# Stepwise changes to a minibinder against a PIN domain-containing protein

The target was a PIN domain-containing protein.

Target sequence: MDLIYLDYNCFQRRFDDTSQIKIQLEALACEEIFLRAEIEQIQLAWSFMHEDETLLCPFPNRMNVAFILSTLCKIRIGPDDKIYECALEYQRKSRITPKDALHLASANFIGADYFLSCDNRLLNQAKRLELEIVISNPVDYIRLEDI

Starting binder sequence: MKELSEEEYEEYSELWFEAAFYWVETNSEEAREILKSGDEEKILELIERALENERLKKYRGRLKKFKKFLEKIREKRR

Backbone model:
């Protein structure tokens, strides 16, 4: 059973401009991932980073959707000094932002199999860290060609 | 922090996490609570104190950026 850490954009992709086919496919892939979590085919995580990003969100509908989706995320990650230390290491080795480093470090902390994000810049930056975690776009994870 | 545009929200989020991240290094629970409150006047006061703190000298560029952002948002609402 795959253990998957989703970047925050995966919780919110439905609210982006889905008239663009790339965004539409990513939103559909994220929906499928949440469905697989609901039927217990995969495990999702909800971290203090997801919680704080949701609480900072000024859009009530988007905040409510994120909290609803969080009920499908059975692995819960609180703040931890090891996560902060790991995030600092990632920033020394790459140009990723503090926010992105904390997400990636949280994924590392739980030993996630996959880190999924719709942010291509982050994906490229994270791949340069040569982590054991598979770094991927949610569309690539779903492998839509195999369906 | 109410009535942010989507672009302003993204910038606020990045600056907020940078500040919270750095303030863990000073072990300041008061600073963390002020940041979580979203009270921009208290956050501005916190940033002003942080700019005078030698332990946070390496973060001054990021702290000044956060200050400018909050001042811009405050001015926009007045």
């Amino acid at each position: 059973m795959d253990l998957i850490y989703l970047d925050y954009n995966c919780f919110q992709r439905r609210f982006d401009d889905t008239s663009q086919i790339k965004i539409q496919l990513e939103a559909l892939a994220c929906e499928e991932i949440f469905l697989r979590a609901e039927i217990e085919q995969i495990q999702l995580a909800w971290s203090f980073m997801h919680e704080d990003e949701t609480l900072l969100c000024p859009f009530p509908n988007r905040m409510n959707v994120a909290f609803i989706l969080s009920t499908l995320c059975k692995i819960r990650i609180g703040p931890d000094d090891k996560i902060y230390e790991c995030a600092l290491e990632y920033q020394r080795k790459s140009r990723i932002t503090p926010k992105d480093a904390l997400h990636l470090a949280s994924a590392n902390f739980i030993g996630a199999d996959y880190f999924l994000s719709c942010d291509n810049r982050l994906l490229n930056q994270a791949k340069r860290l040569e982590l054991e975690i598979v770094i991927s776009n949610p569309v690539d994870y779903i492998r839509l060609e195999d369906i | 922090m109410k009535e942010l545009s989507e672009e302003e929200y993204e910038e606020y989020s990045e600056l907020w996490f940078e500040a919270a991240f750095y303030w863990v290094e000073t072990n300041s629970e008061e600073a963390r609570e002020i940041l979580k409150s979203g009270d921009e006047e208290k956050i501005l006061e916190l940033i002003e104190r942080a700019l005078e703190n030698e332990r946070l000298k390496k973060y001054r560029g990021r702290l000044k950026k956060f200050k400018k952002f909050l001042e811009k948002i405050r001015e926009k609402r007045r």

All structures and effects on binding described here came from computation rather than measurement.

## 1. S13H, E14Y and R32F

With S13H, E14Y and R32F, the binder was predicted to bind much more weakly than the starting design, which remained the parent. Binder Ser13 had hydrogen-bonded to target Lys99, while Glu14 and Arg32 had formed salt bridges with target Lys99 and Asp52, respectively. The variant could not be placed reliably on the target. Replacing complementary polar groups with bulky rings may have been responsible.

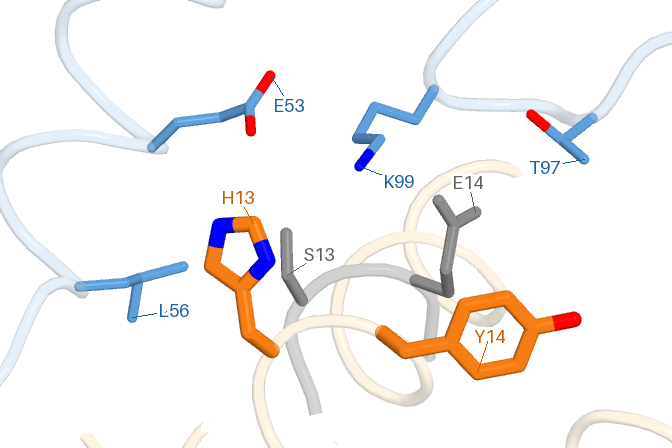
S13H and E14Y are shown with old side chains in gray, new ones in orange, and target Glu53, Leu56, Thr97 and Lys99 in blue. The close-ups each come from a single predicted structure, whose polar contacts are dashed; the text counts only contacts that most of the models share.

## 2. K36R

The single change K36R improved predicted binding. Lys36, in the binder's second helix, had only grazed target Asp52, whereas arginine formed a salt bridge with it. The longer side chain and broad guanidinium group probably reached the carboxylate more easily. This design became the parent.

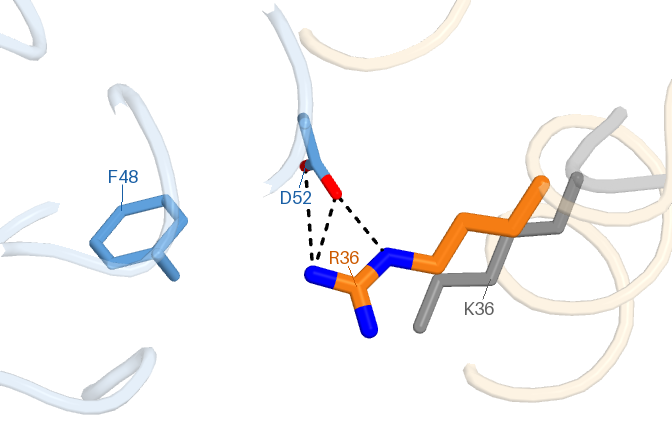
K36R is shown with target Phe48 and Asp52.

## 3. E6G, S13A and F17V

Combining E6G, S13A and F17V sharply decreased predicted affinity, and the parent was kept. In the binder's first helix, Phe17 had packed against target Met49, Asp52, Glu53, Leu56 and Lys99. Binder Glu6 had paired with target Arg62, and Ser13 had made only marginal contact. No dependable binding geometry emerged. Losing the large aromatic ring was a plausible cause, although this step did not isolate it.

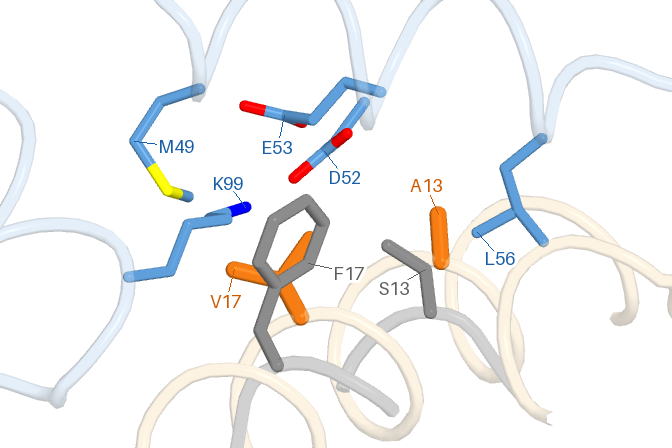
F17V and S13A are shown with target Met49, Asp52, Glu53, Leu56 and Lys99.

## 4. Y12K

Y12K produced a far poorer predicted binder and was discarded. Binder Tyr12 had rested against target Leu56, and with lysine in its place the arrangement of the complex became uncertain. A flexible, charged side chain was presumably a poor substitute for a ring covering this hydrophobic residue.

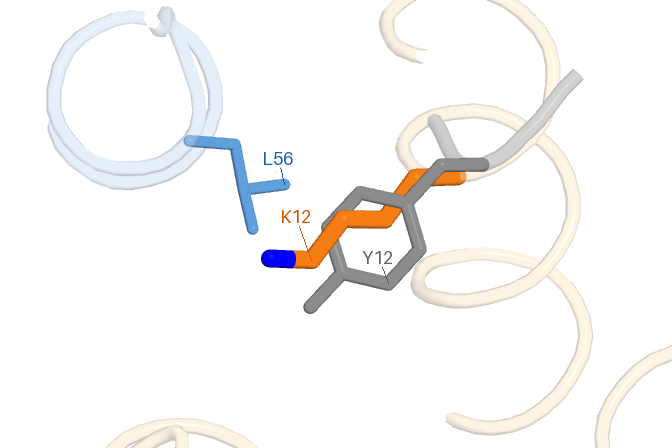
Y12K is shown beside target Leu56.

## 5. E14G and R36K

Predicted binding was greatly reduced by E14G together with R36K, so neither was retained. Binder Glu14 had lightly touched target Thr97, while glycine made no lasting contact. Returning to Lys36 removed that position's salt bridge to target Asp52, although binder Arg32 formed one instead. The loss exceeded the gain in step 2, suggesting that glycine added its own cost, perhaps by destabilizing the first helix.

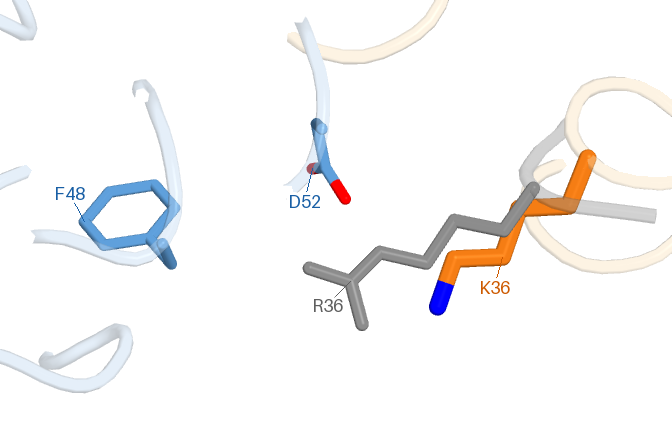
R36K is shown with target Phe48 and Asp52.

## 6. F17Y and R32D

The variant carrying F17Y and R32D was predicted to bind far more weakly and did not replace the parent. Its position on the target was unresolved. Tyrosine added a hydroxyl to the closely packed ring of binder Phe17. Binder Arg32 had only brushed target Tyr84 in the parent, but had reached target Asp52 in other models, so aspartate there may have met charge repulsion. Either change could have been responsible.

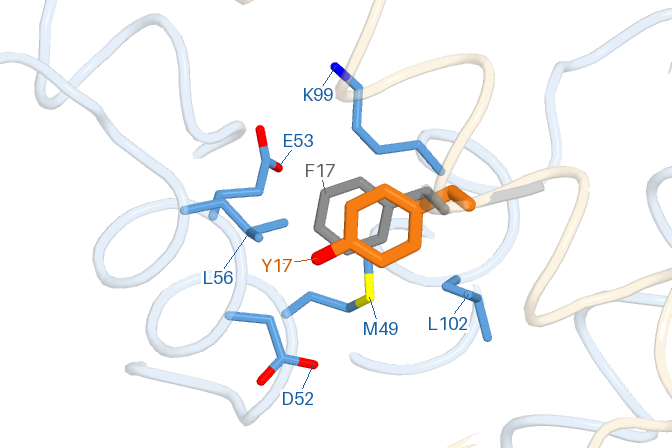
F17Y is shown among target Met49, Asp52, Glu53, Leu56, Lys99 and Leu102.

## 7. E14Q and W16Q

E14Q and W16Q together caused a large decrease in predicted affinity and were dropped. Binder Trp16 had lain against target Asp52 and Leu56, while Glu14 had made glancing contact with target Thr97. The new contacts could not be assigned reliably. Glutamine lacks the broad surface of tryptophan, which probably mattered, but removing the charge at position 14 may also have contributed.

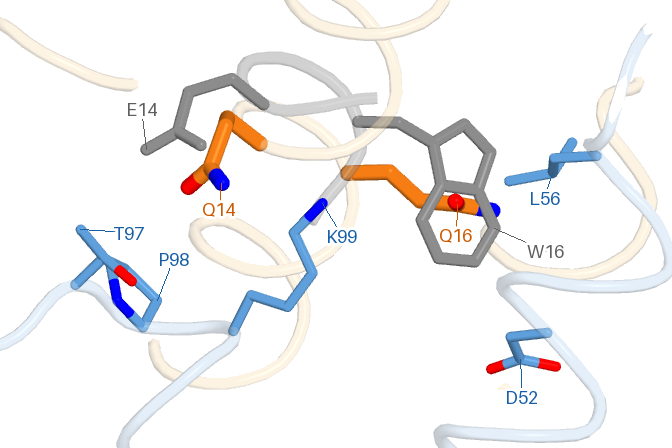
E14Q and W16Q are shown with target Asp52, Leu56, Thr97, Pro98 and Lys99.

## 8. F21L and V24H

Introducing F21L and V24H gave a better predicted binder, which became the parent. Like the phenylalanine before it, binder Leu21 packed against target Ala87, Leu88, Pro98 and Leu102, but it exchanged contact with Gln91 for contact with Tyr84. Binder His24 preserved valine's packing against target Tyr84 and also reached Asp81. Leucine may have fitted the largely hydrophobic patch better, and histidine may have suited its polar edge; their effects were not separated.

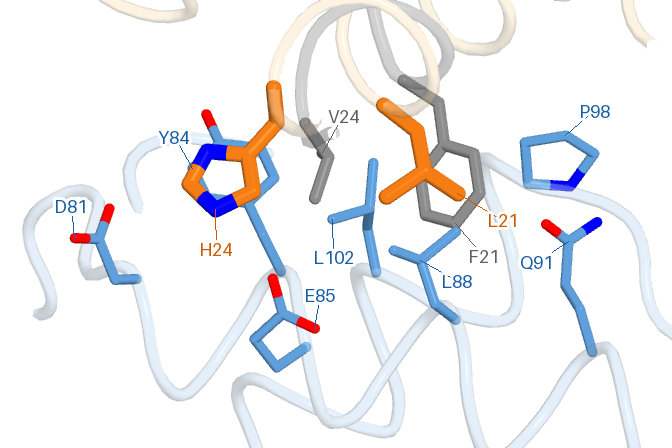
F21L and V24H are shown with target residues including Asp81, Tyr84, Leu88, Gln91, Pro98 and Leu102.

## 9. E6R, E14V and F17M

After E6R, E14V and F17M, predicted binding was strongly reduced, and the parent stood. Binder Glu6 and Glu14 had formed salt bridges with target Arg62 and Lys99, respectively, although Glu6 also lay near the like-charged target Asp16. Neither replacement could supply the negative charge for those bridges, and methionine lacked the flat ring of binder Phe17. Without a trustworthy model of the complex, these remained possible explanations.

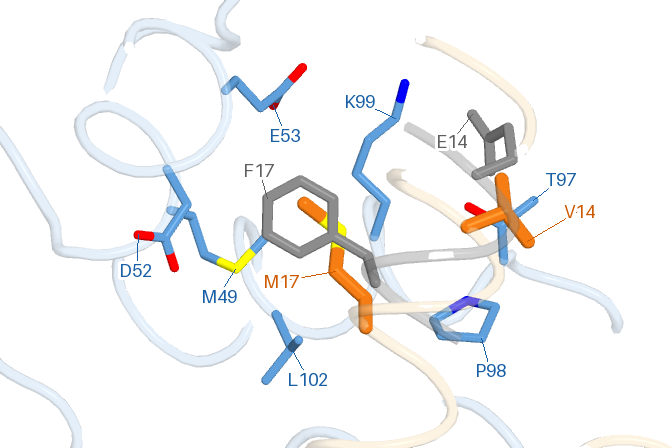
F17M and E14V are shown with target residues including Met49, Asp52, Glu53 and Lys99.

## 10. F17A and A20N

The pair F17A and A20N decreased predicted affinity and was not carried forward. Binder Ala17 touched target Pro98 and Lys99 but lost the phenylalanine's packing against Met49, Asp52, Glu53 and Leu56. Binder Asn20, like the original alanine, scarcely reached target Tyr84. The lost packing probably outweighed a new salt bridge between binder Glu10 and target Lys99.

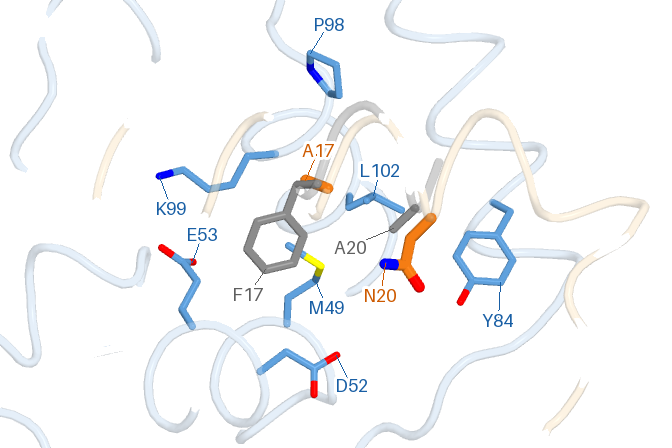
F17A and A20N are shown with target residues including Met49, Asp52, Glu53, Tyr84, Pro98 and Lys99.

## 11. S5T and S13T

With S5T and S13T, the design was predicted to bind more weakly than the parent and was set aside. Binder position 5, in a loop, skimmed target Phe59 with either side chain. At binder position 13, serine's hydrogen bond to target Lys99 gave way to threonine's packing against target Leu56. That exchange may have been unfavorable, though a cost from S5T could not be excluded.

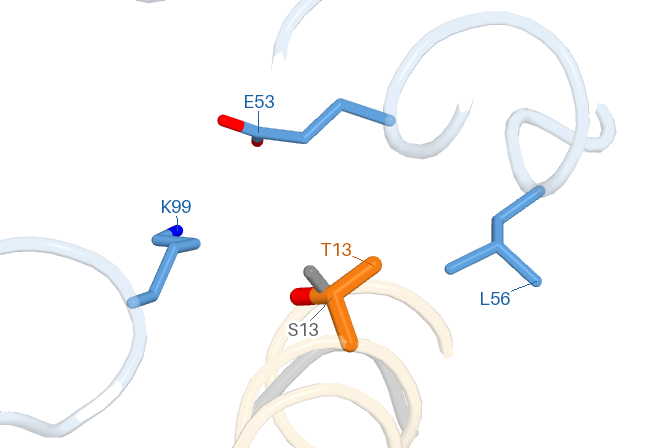
S13T is shown with target Glu53, Leu56 and Lys99.

## 12. S13T, A20N and S28G

S13T, A20N and S28G together improved predicted binding, and all were carried forward. Binder Thr13 again traded the bond to target Lys99 for packing against Leu56, and loop position 28 stayed out of steady contact. Binder Asn20, now with Phe17 present, both hydrogen-bonded to and packed against target Tyr84, a plausible but unproven source of the gain.

Elsewhere, binder Arg32 and Arg36 gained packing against target Phe48 and Leu55, respectively, and binder Glu6 no longer lay close to target Asp16. Binder Tyr9 lost its hydrogen bond to the backbone of target Glu53, and binder His24 its packing against target Asp81.

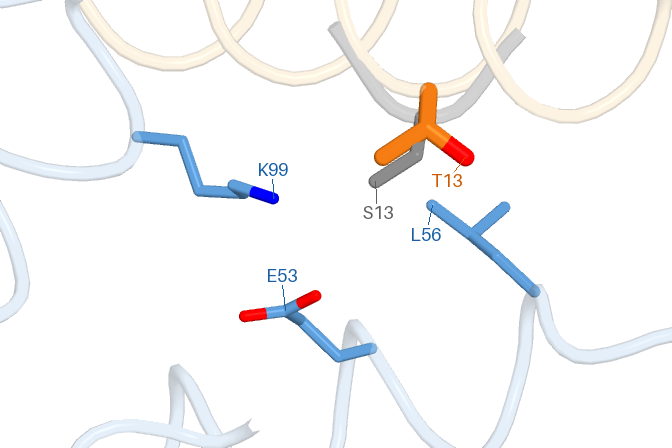
S13T is shown alongside target Glu53, Leu56 and Lys99.

## 13. N20Q

N20Q made a poorer predicted binder, so asparagine was kept. Binder Gln20 hydrogen-bonded to target Asp52 and Tyr84 but no longer packed against the tyrosine. Binder Phe17 and Leu21 lost contact with target Leu56 and Ala87, respectively, and binder His24 lost a hydrogen bond to target Asp81. The extra methylene may have shifted the helix, at a cost not repaid by new contacts from binder Leu4 and Tyr9.

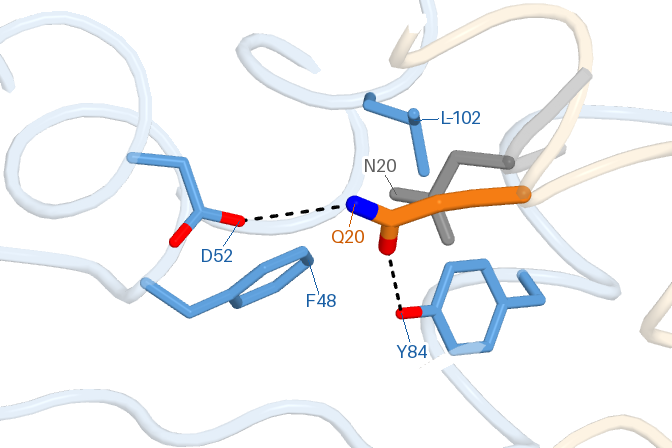
N20Q is shown with target Phe48, Asp52, Tyr84 and Leu102.

## 14. Y9F

Predicted affinity decreased with Y9F, and the parent was retained. The ring at binder position 9 still lay against target Leu56, Cys57 and Pro58 but no longer against Phe59, and binder Leu21 lost contact with target Ala87. Because only a hydroxyl was removed, that group probably helped seat the ring, consistent with the tyrosine's hydrogen bond to the target Glu53 backbone in some earlier models.

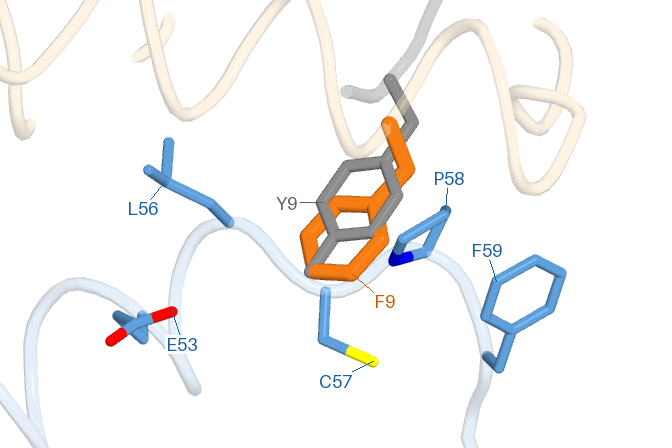
Y9F is shown with target Glu53, Leu56, Cys57, Pro58 and Phe59.

## 15. T13E and W23M

The design with T13E and W23M was predicted to bind more tightly and became the parent. Binder Glu13 maintained packing against target Leu56 and added a salt bridge to Lys99, despite approaching the like-charged target Glu53. Binder Leu21 lost contact with target Ala87. The salt bridge may have helped, but an indirect effect of W23M was also possible, even though neither side chain at that position held contact with the target.

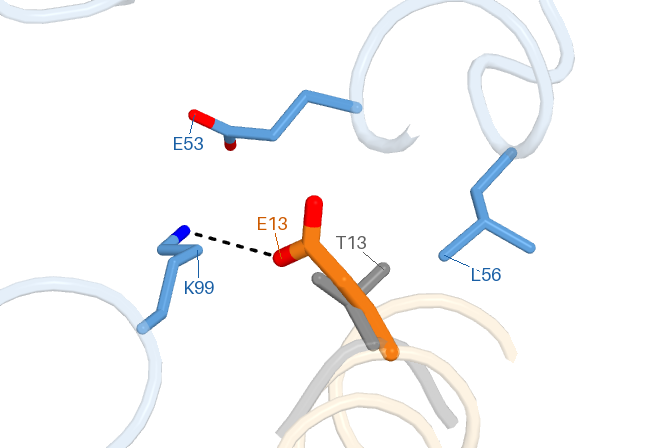
T13E is shown with target Glu53, Leu56 and Lys99.

## 16. N20I, L21W and R36F

N20I, L21W and R36F greatly reduced predicted binding and were rejected. Binder Ile20 lost the hydrogen bond and packing with target Tyr84, and binder Phe36 lay against target Asp52 and Leu55 without arginine's salt bridge. Binder Trp21 occupied leucine's patch and hydrogen-bonded to target Gln91. However, binder Tyr12, Trp16 and His24 lost interactions with target Leu56, Asp52 and Asp81, respectively. Both the missing polar contacts and the added bulk may have contributed.

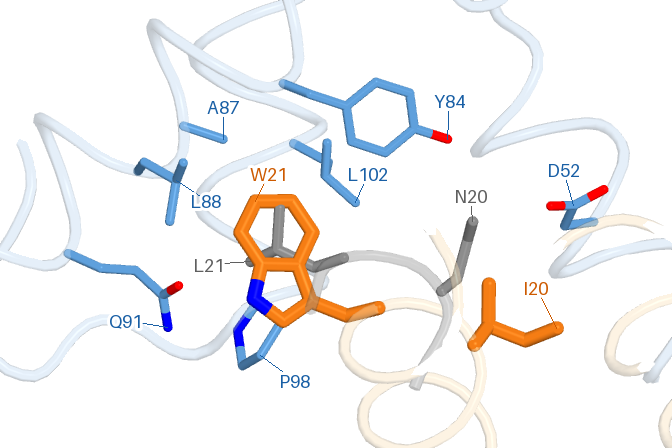
L21W and N20I are shown with target residues including Tyr84, Ala87, Leu88, Gln91, Pro98 and Leu102.

## 17. E13T and K64E

E13T with K64E left predicted binding essentially unchanged, and the parent was kept. Binder Thr13 still packed against target Leu56, giving up both the salt bridge to Lys99 and the unfavorable approach to Glu53. Position 64, in the binder's fourth helix, had no persistent target contact before or after. Binder His24 and Glu25 gained packing against target Asp81 and Leu88, respectively. These effects may have balanced, which cautioned against crediting Glu13 alone in step 15.

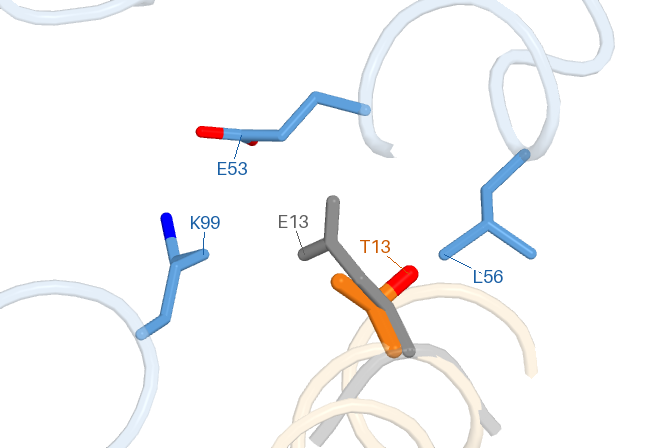
E13T is shown with target Glu53, Leu56 and Lys99.

## Final design and preferences of the target

The best design came from step 15 and carried S13E, A20N, F21L, W23M, V24H, S28G and K36R relative to the start. It was a far better predicted binder than the starting design, with a confidently modelled interface.

Final binder sequence: MKELSEEEYEEYEELWFEANLYMHETNGEEAREILRSGDEEKILELIERALENERLKKYRGRLKKFKKFLEKIREKRR

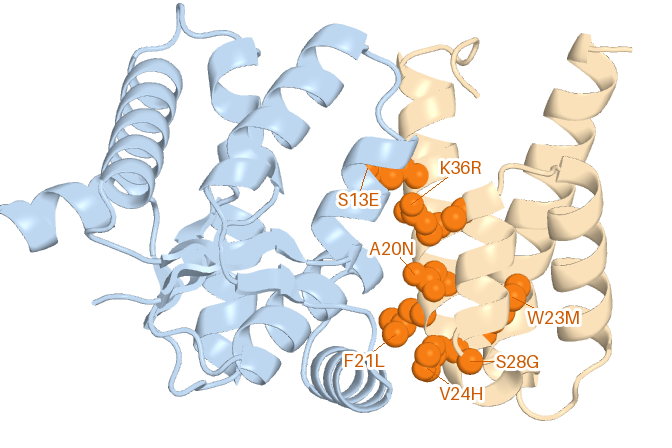
The final complex is shown with the target in pale blue, the binder in pale orange, and side chains that differ from the start as orange spheres.

The predictions favored an aromatic face on the binder's first helix. Tyr9 lay against target Pro58, Tyr12 and Trp16 covered target Leu56, and Phe17 sat among target Met49, Asp52, Glu53, Leu56 and Lys99. Farther along, the preferred binder combination was Asn20 bonding to target Tyr84, Leu21 on the hydrophobic patch around target Leu88 and Leu102, and His24 bonding to target Asp81.

Complementary charge completed the modelled interface. On the binder's second helix, Arg32 paired with target Glu51 and Asp52, and arginine was favored over lysine at position 36, also facing Asp52. Binder position 13 accommodated either glutamate or threonine.

The predictions most directly disfavored phenylalanine at binder position 9, lysine at 12 and glutamine at 20. Every variant that replaced binder Glu6, Glu14, Trp16, Phe17, Arg32 or Arg36 was also a poorer predicted binder. Those changes always came with others, but the computed results favored leaving these residues in place.